Mutating a minibinder against a cell division protein from Spirochaetota

Target sequence: MAKEEAQVIKIDKSQITTILASDLKIKGSLKFKTSLEIEGEFEGDIHSEGVLVIGENARVKAAIITKSLISHGTIEGNITAVENVLFSKTARHTGDVNTPNIIIESGAQINGAISMRKETQDKASTTVTSKTAPKN

Starting binder sequence: NEEEEEEYVDLSILSFNKKTGKWEEIEMDVPAEIAEMLRKRVRNRNGGPIKFRVKRVSKRKKQ

Every structure and binding outcome described here comes from prediction, and none has been measured.

What happens when the binder's Tyr8 changes to Trp, Lys19 to Leu and Asn46 to Gln? The mutant is predicted to bind better and becomes the reference, the design that subsequent mutants are built on and compared with. Tyr8, in the first strand, had no steady target contact, whereas Trp8 rests against the target's Gly28. Glycine has no side chain, which may leave room for the broad ring. In the binder's loops, Leu19 gives up a hydrogen bond to the target's Ser14 and Gln46 stays peripheral. The tryptophan is a plausible contributor, though its effect is not isolated.

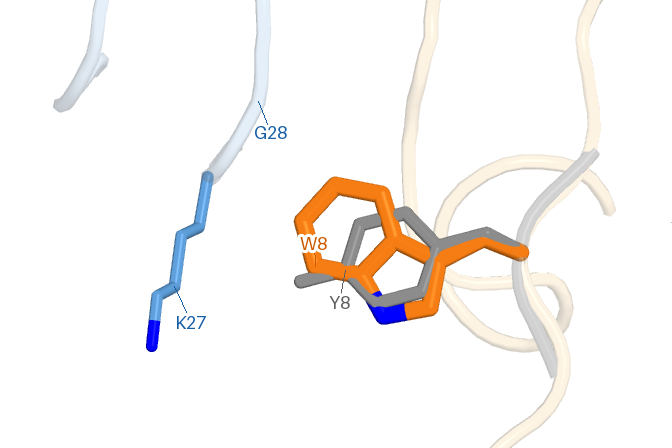
Tyr8 to Trp beside the target's Lys27 and Gly28, with the old side chain gray, the new one orange and target residues blue. Each close-up shows one of several predicted models, with close polar atoms joined by dashes; only those that persist from model to model count as bonds in the text.

How does the binder respond to Ile26 to Glu, Glu27 to Asn, Asn44 to Gln and Arg45 to Met? Together they are predicted to be strongly deleterious, and no reliable complex emerges. The binder's Ile26, in its second strand, lay against the target's Thr18, Phe32 and Leu36, a largely nonpolar patch where burying a charge should be costly. Methionine also cannot reproduce the salt bridge from the binder's loop residue Arg45 to the target's Glu37. Either loss could matter.

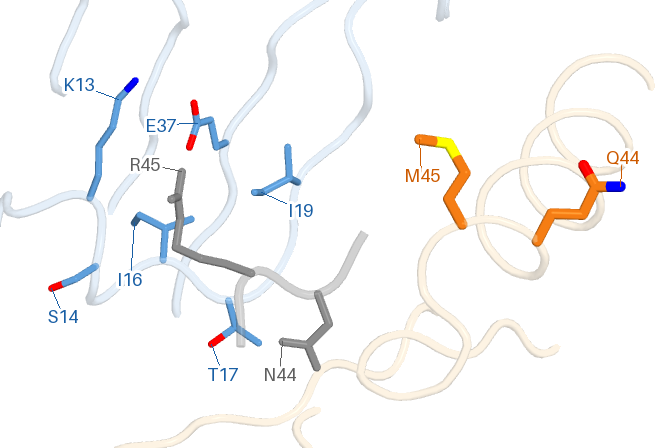
Arg45 to Met and Asn44 to Gln, overlaid on the reference pose near the target's Lys13, Thr17, Ile19 and Glu37.

What about Phe16 to Thr, Glu24 to Gln, Ile26 to Phe and Arg45 to Pro in the binder? Predicted binding is far worse. Phe26 still covers the nonpolar patch, but Gln24 lacks the glutamate's hydrogen bonds to the target's Thr17 and Thr34. Proline has neither a charge nor a backbone NH, and position 45 loses both its salt bridge and its backbone bond to the target's Thr17. These polar losses probably outweigh the retained packing.

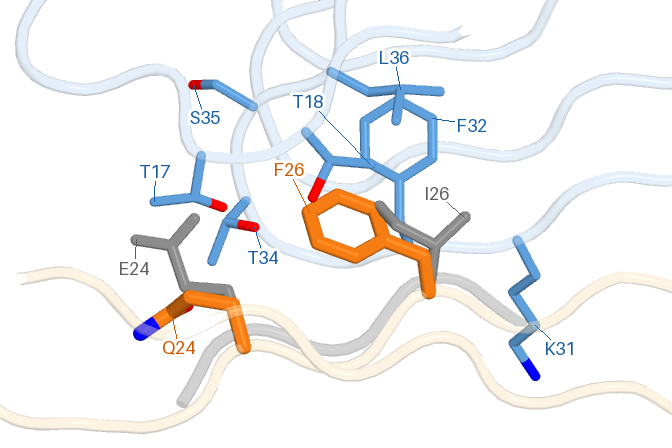
Ile26 to Phe and Glu24 to Gln with the target's Thr17, Thr18, Phe32, Thr34 and Leu36.

Where do the binder mutations Ile26 to Lys, Arg41 to Tyr and Asn44 to Gln lead? The mutant is predicted to bind much worse, with no dependable placement on the target. A positive charge seems no more suited to the Phe32 patch than a negative one. Tyrosine also removes the charge that let Arg41, in the binder's helix, form a salt bridge with the target's Asp23.

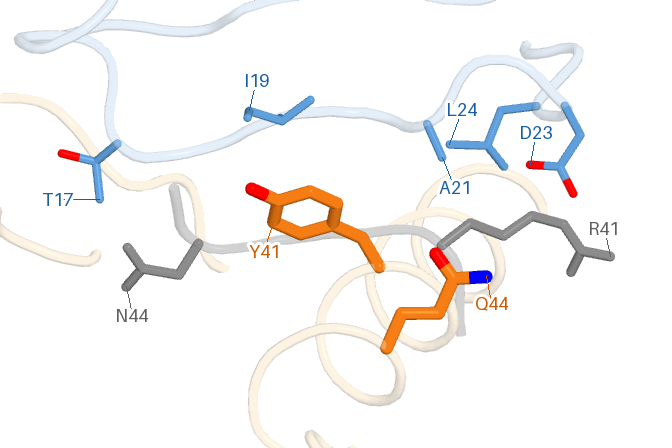
Arg41 to Tyr and Asn44 to Gln, overlaid on the reference pose by the target's Thr17, Ala21, Asp23 and Leu24.

What if the binder takes Phe16 to Tyr, Glu24 to Leu, Pro31 to Ala and Ile34 to Leu? The set is predicted to be highly deleterious, leaving the binding position uncertain. Positions 16 and 31 only grazed the target, and the swap at 34 is conservative. The likeliest suspect is Leu24, whose hydrocarbon side chain cannot accept hydrogen bonds from the target's two threonines.

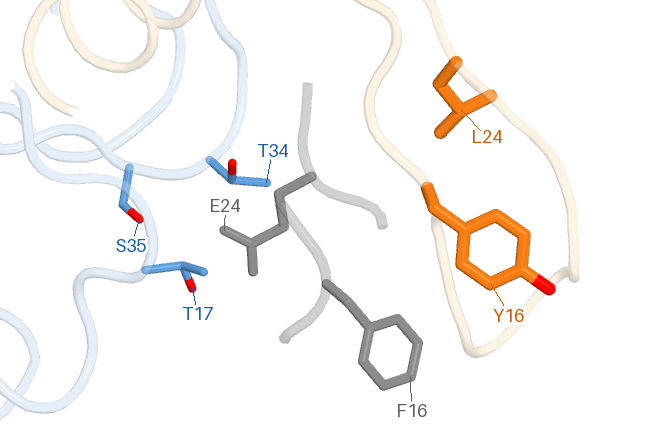
Glu24 to Leu and Phe16 to Tyr, overlaid on the reference pose beside the target's Thr17, Thr34 and Ser35.

How do Glu24 to Ser, Ile26 to Val and Ile34 to Met affect the binder? It is predicted to bind worse. The short Ser24 bonds to the target's Thr34 but no longer to Thr17. Val26 keeps the isoleucine's partners with one carbon fewer, and Met34 touches the target's Ile26 while losing Lys27. Several small losses may be adding up.

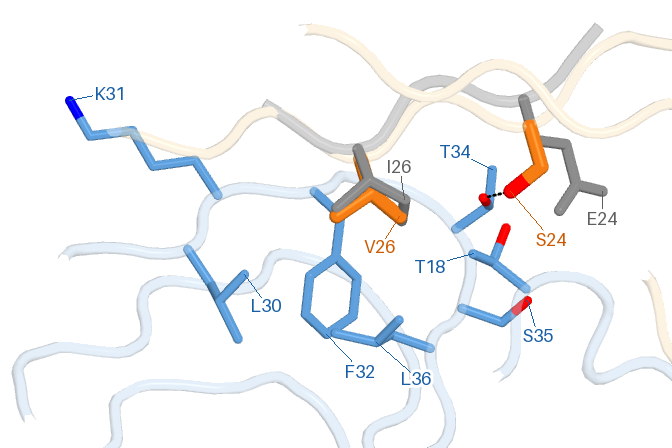
Ile26 to Val and Glu24 to Ser with the target's Thr18, Phe32, Thr34 and Leu36.

What follows from the binder's Ser15 to Asn, Ile26 to Asp and Met28 to Tyr? The prediction is strongly deleterious and yields no trustworthy pose. Asp26 again brings a charge to nonpolar surface. The binder's flexible Met28 lay against the target's Ile26 and Leu30, where a rigid ring may fit poorly, and the hydrogen bond from Ser15 to the target's Thr18 could also be disturbed.

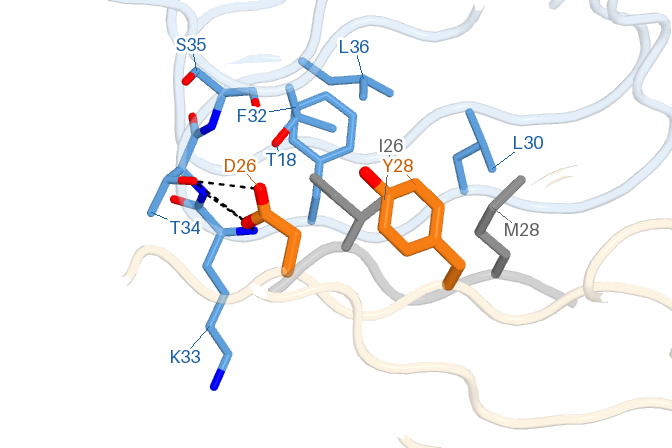
Ile26 to Asp and Met28 to Tyr near the target's Thr18, Leu30, Phe32 and Leu36.

How does a binder with Glu25 to Arg, Val42 to Leu, Arg43 to Phe and Gln46 to Arg compare? It is predicted to bind worse. In the third strand, Leu42 gains packing against the target's Thr18 and Leu20. Phe43 keeps the backbone hydrogen bond to the target's Ile19, but its packing shifts from Ile19 to Ala21. The new arginines hardly meet the target, though they might be repelled by its nearby lysines. The contacts alone give no clear explanation.

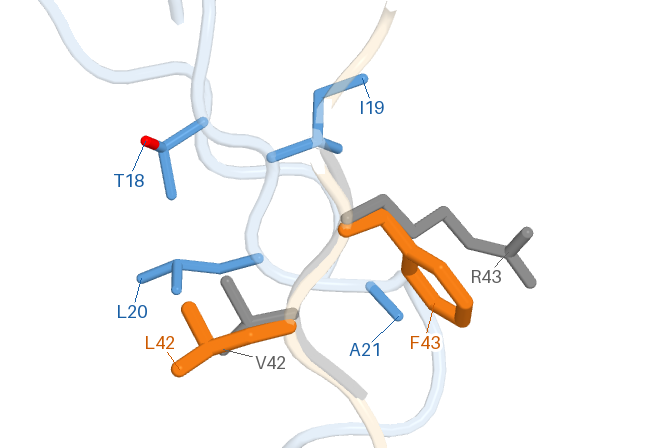
Arg43 to Phe and Val42 to Leu along the target's Thr18, Ile19, Leu20 and Ala21.

What comes of Ile26 to Glu, Pro31 to His and Leu38 to Tyr in the binder? The mutant is predicted to bind far worse, and no convincing complex forms. Tyr38 replaces a helix residue that rested on the target's Leu24, and may crowd it. The recurring feature, however, is a charge at binder position 26, which has accompanied an uncertain pose each time, although always alongside other mutations.

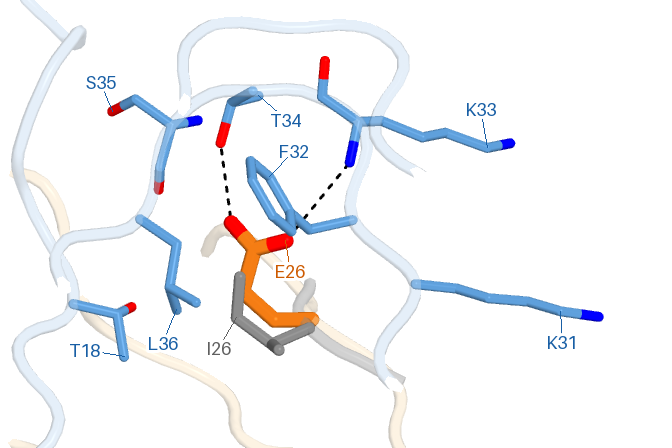
Ile26 to Glu facing the target's Thr18, Phe32 and Leu36.

What is the effect of the binder's Glu24 to His, Ile26 to Val, Glu27 to Met and Leu38 to Met? The combination is predicted to be deleterious. His24 bonds to the target's Thr17 but not Thr34, so like serine it serves only one threonine. Met27 preserves the backbone pairing with the target's Lys31 but offers no charge to complement it. Met38 additionally reaches the target's Ile26. The halved hydrogen bonding and the smaller Val26 are both possible causes.

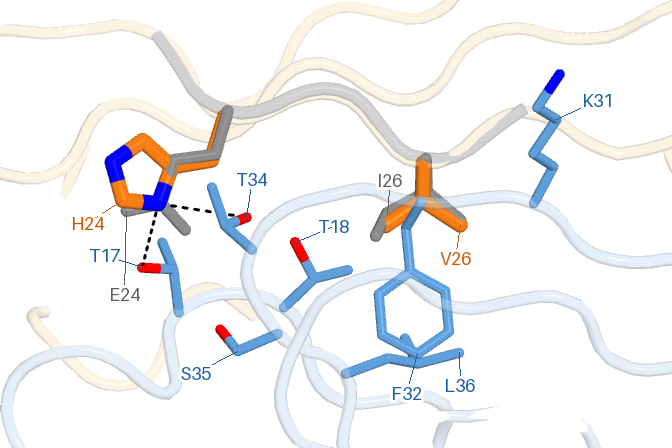
Ile26 to Val and Glu24 to His with the target's Thr17, Thr18, Phe32, Thr34 and Leu36.

How does the binder fare with Ser12 to Asp, Glu25 to Leu, Ile34 to Thr and Ser58 to Thr? These mutations are predicted to be beneficial, and all four pass into the new reference. Thr34, in the binder's helix, keeps contact with the target's Ile26 but loses Lys27. Leu25 only brushes the target, and positions 12 and 58 make no lasting contact with it. The contacts do not explain the gain, which might instead arise within the binder's own fold.

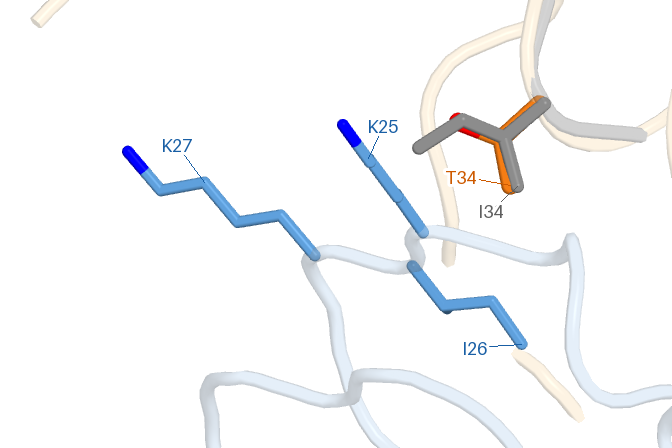
Ile34 to Thr beside the target's Lys25, Ile26 and Lys27.

What do Asn17 to Glu, Glu27 to Pro and Leu38 to Pro do to the binder? Predicted binding becomes much worse, with no settled pose. Binder residue 27 paired with the backbone of the target's Lys31, and residue 38 sits in the helix. Proline cannot donate a backbone hydrogen bond, so it probably disrupts both sites. Glu17 may also forfeit the asparagine's bond to the target's Thr17.

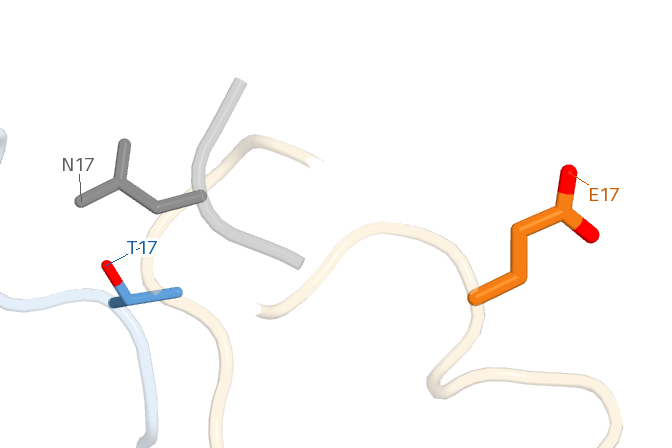
Asn17 to Glu, overlaid on the reference pose next to the target's Thr17.

What about a binder carrying Asn17 to Phe, Pro31 to Ala, Arg43 to Val and Arg45 to His? It is predicted to bind worse. Phe17 trades a hydrogen bond for packing on the target's Ile16 and Thr17, while Ala31 and Val43 lose packing on its Lys27 and Ile19, respectively. His45 keeps the backbone bond to the target's Thr17 but loses the Glu37 salt bridge and the bonds to the backbone of Lys13 and Ile16. Histidine is probably too short to span that network.

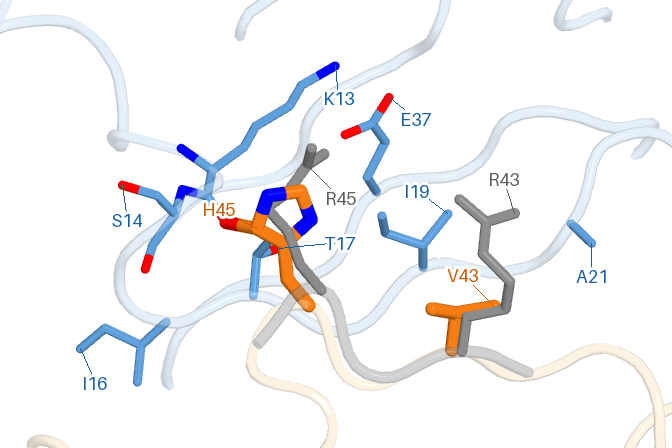
Arg45 to His and Arg43 to Val with the target's Lys13, Ile16, Thr17, Ile19 and Glu37.

What happens with the binder's Leu19 to Glu, Leu25 to Trp and Pro31 to Val? They are predicted to be deleterious. Glu19 and Trp25 remain marginal to the interface. Val31 adds a backbone hydrogen bond to the target's Lys27, and the binder's Thr34 gains one to the backbone of the target's Lys25. These additions cannot account for the decline; perhaps Pro31 helped stiffen the binder just before its helix.

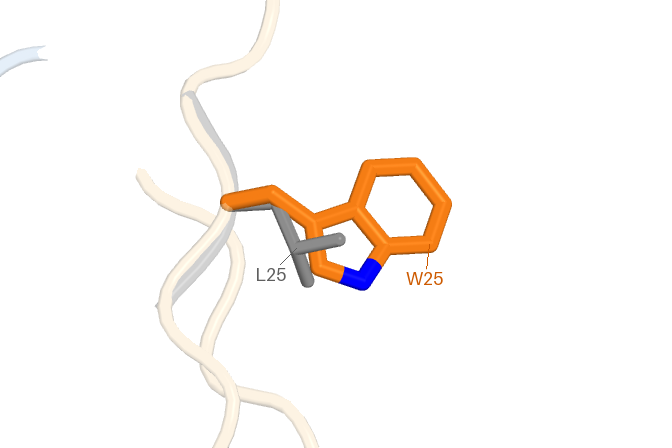
Leu25 to Trp, with no target residue near enough to be drawn.

How do Glu24 to Ile, Met28 to Tyr, Arg41 to Tyr and Gln63 to Ser play out in the binder? The mutant is predicted to bind far worse and cannot be placed reliably. Residue 63 had no steady contact, but the others all held the target. Ile24 cannot bond to the threonines, Tyr41 cannot form the salt bridge with the target's Asp23, and Tyr28 may crowd its Ile26 and Leu30. Their individual shares are unknown.

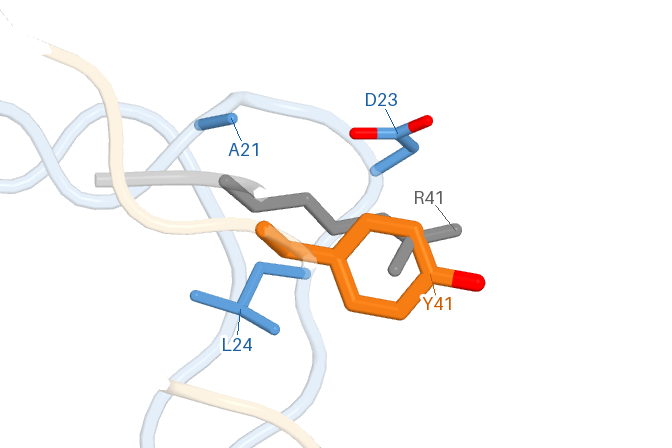
Arg41 to Tyr near the target's Ala21, Asp23 and Leu24.

What results from the binder's Glu27 to Asp, Met28 to Ile and Arg45 to Lys? The trio is predicted to be deleterious. Asp27 and Ile28 keep their predecessors' partners. Lys45, though still positive, loses the salt bridge to the target's Glu37 and the bonds to the backbone of Lys13 and Ile16. Charge alone appears insufficient here, since arginine's flat guanidinium group can donate hydrogen bonds to several separate partners at once.

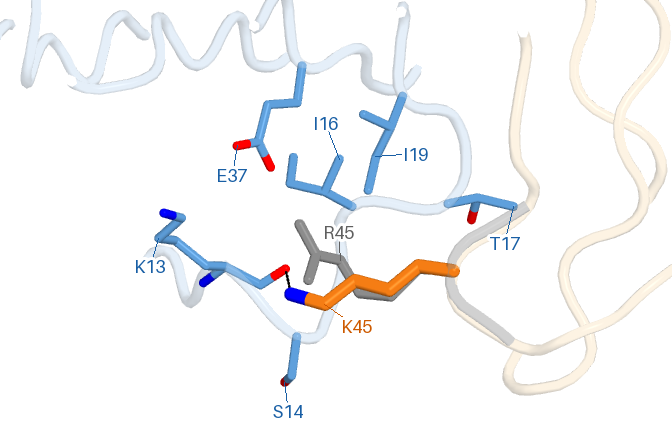
Arg45 to Lys among the target's Lys13, Ser14, Ile16, Thr17, Ile19 and Glu37.

Where do Trp8 to Ser, Ser15 to Asn and Met28 to Ile leave the binder? It is predicted to bind much worse. Ser8 no longer reaches the target's Gly28, which fits the idea that a large ring is useful there. Asn15 retains the bond to the target's Thr18, and Ile28 keeps its packing partners. The binder's Val42 and Arg43, however, lose packing on the target's Leu20 and Ile19, so the larger Asn15 may be nudging the chains apart.

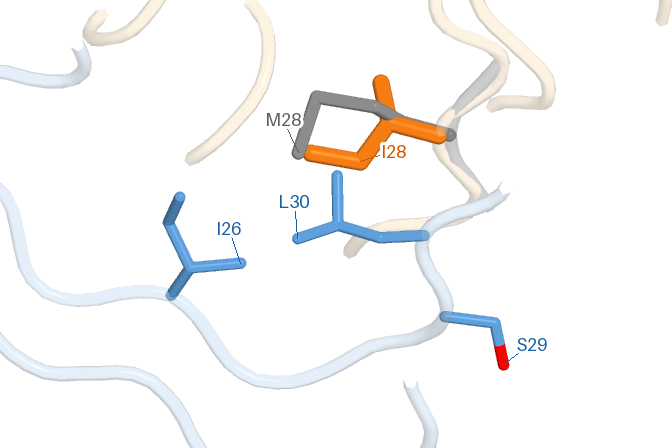
Met28 to Ile against the target's Ile26, Ser29 and Leu30.

What if the binder has Asn17 to Asp, Leu25 to Gly and Val42 to Ile? The effect is predicted to be strongly deleterious. Ile42 adds packing on the target's Thr18, but Asp17, lacking asparagine's donor group, loses the hydrogen bond to the target's Thr17. Gly25 changes no target contact, yet glycine favors strands poorly and may loosen the segment holding the binder's Glu24 and Ile26.

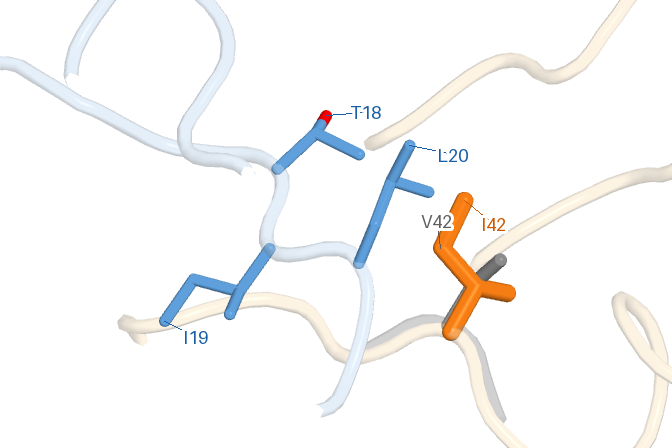
Val42 to Ile beside the target's Thr18, Ile19 and Leu20.

How does the binder take Glu27 to Asp, Pro31 to Gln and Leu38 to Phe? Predicted binding is far worse. Asp27 still pairs with the target's Lys31, Gln31 swaps packing on the target's Lys27 for a backbone bond to it, and Phe38 touches the target's Ile26 as well as Leu24. The contacts leave the drop unexplained, although losing the proline or crowding the helix could strain the binder.

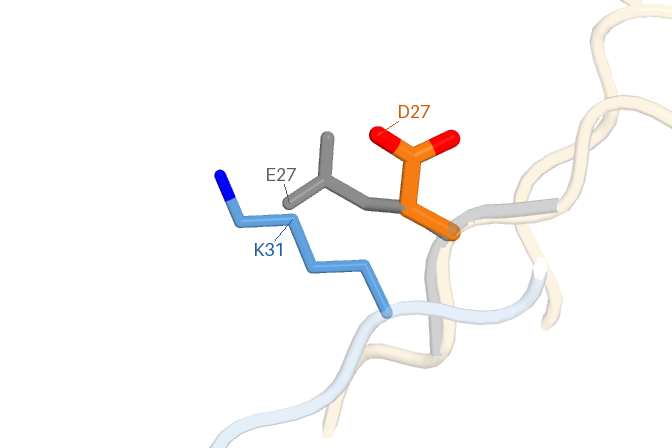
Glu27 to Asp next to the target's Lys31.

The best design overall is the reference carrying Tyr8 to Trp, Ser12 to Asp, Lys19 to Leu, Glu25 to Leu, Ile34 to Thr, Asn46 to Gln and Ser58 to Thr. It is predicted to bind far better than the starting binder, with a confidently modelled interface.

Final binder sequence: NEEEEEEWVDLDILSFNKLTGKWELIEMDVPAETAEMLRKRVRNRQGGPIKFRVKRVTKRKKQ

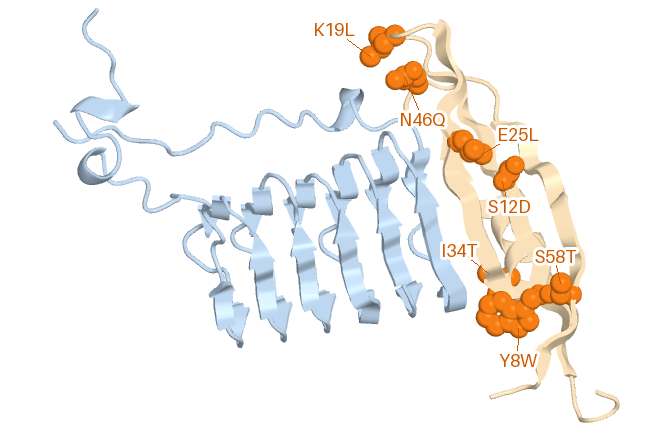
The final complex, with the target pale blue, the binder pale orange and side chains that differ from the start as orange spheres.

For this target, the predictions favor a binder that pairs backbone to backbone on two sides: binder residues 27 and 29 with the target's Lys31 and Ser29, and binder residues 41, 43 and 45 with its Ala21, Ile19 and Thr17. Between these they favor aliphatic side chains, with the binder's Ile26 on the target's Thr18, Phe32 and Leu36, Met28 on its Ile26 and Leu30, Leu38 on its Leu24, and Val42 on its Leu20. At the edge, the binder's Trp8 and Pro31 cover the target's Gly28 and Lys27.

The favored polar groups are specific. The binder's Glu24 bridges the target's Thr17 and Thr34, and Ser15 and Asn17 bond to its Thr18 and Thr17. Binder Arg41 meets the target's Asp23, while Arg45 ties its Glu37 to the backbone of Lys13 and Ile16.

The predictions disfavor a charge at binder position 26, a nonpolar residue at 24, rings at 28, 38 or 41, substitutes for Arg45 or Pro31, and proline or glycine in the middle of the pairing strand. Because every mutant combines several mutations, these preferences are inferences from patterns, and extra contacts alone do not guarantee better predicted binding.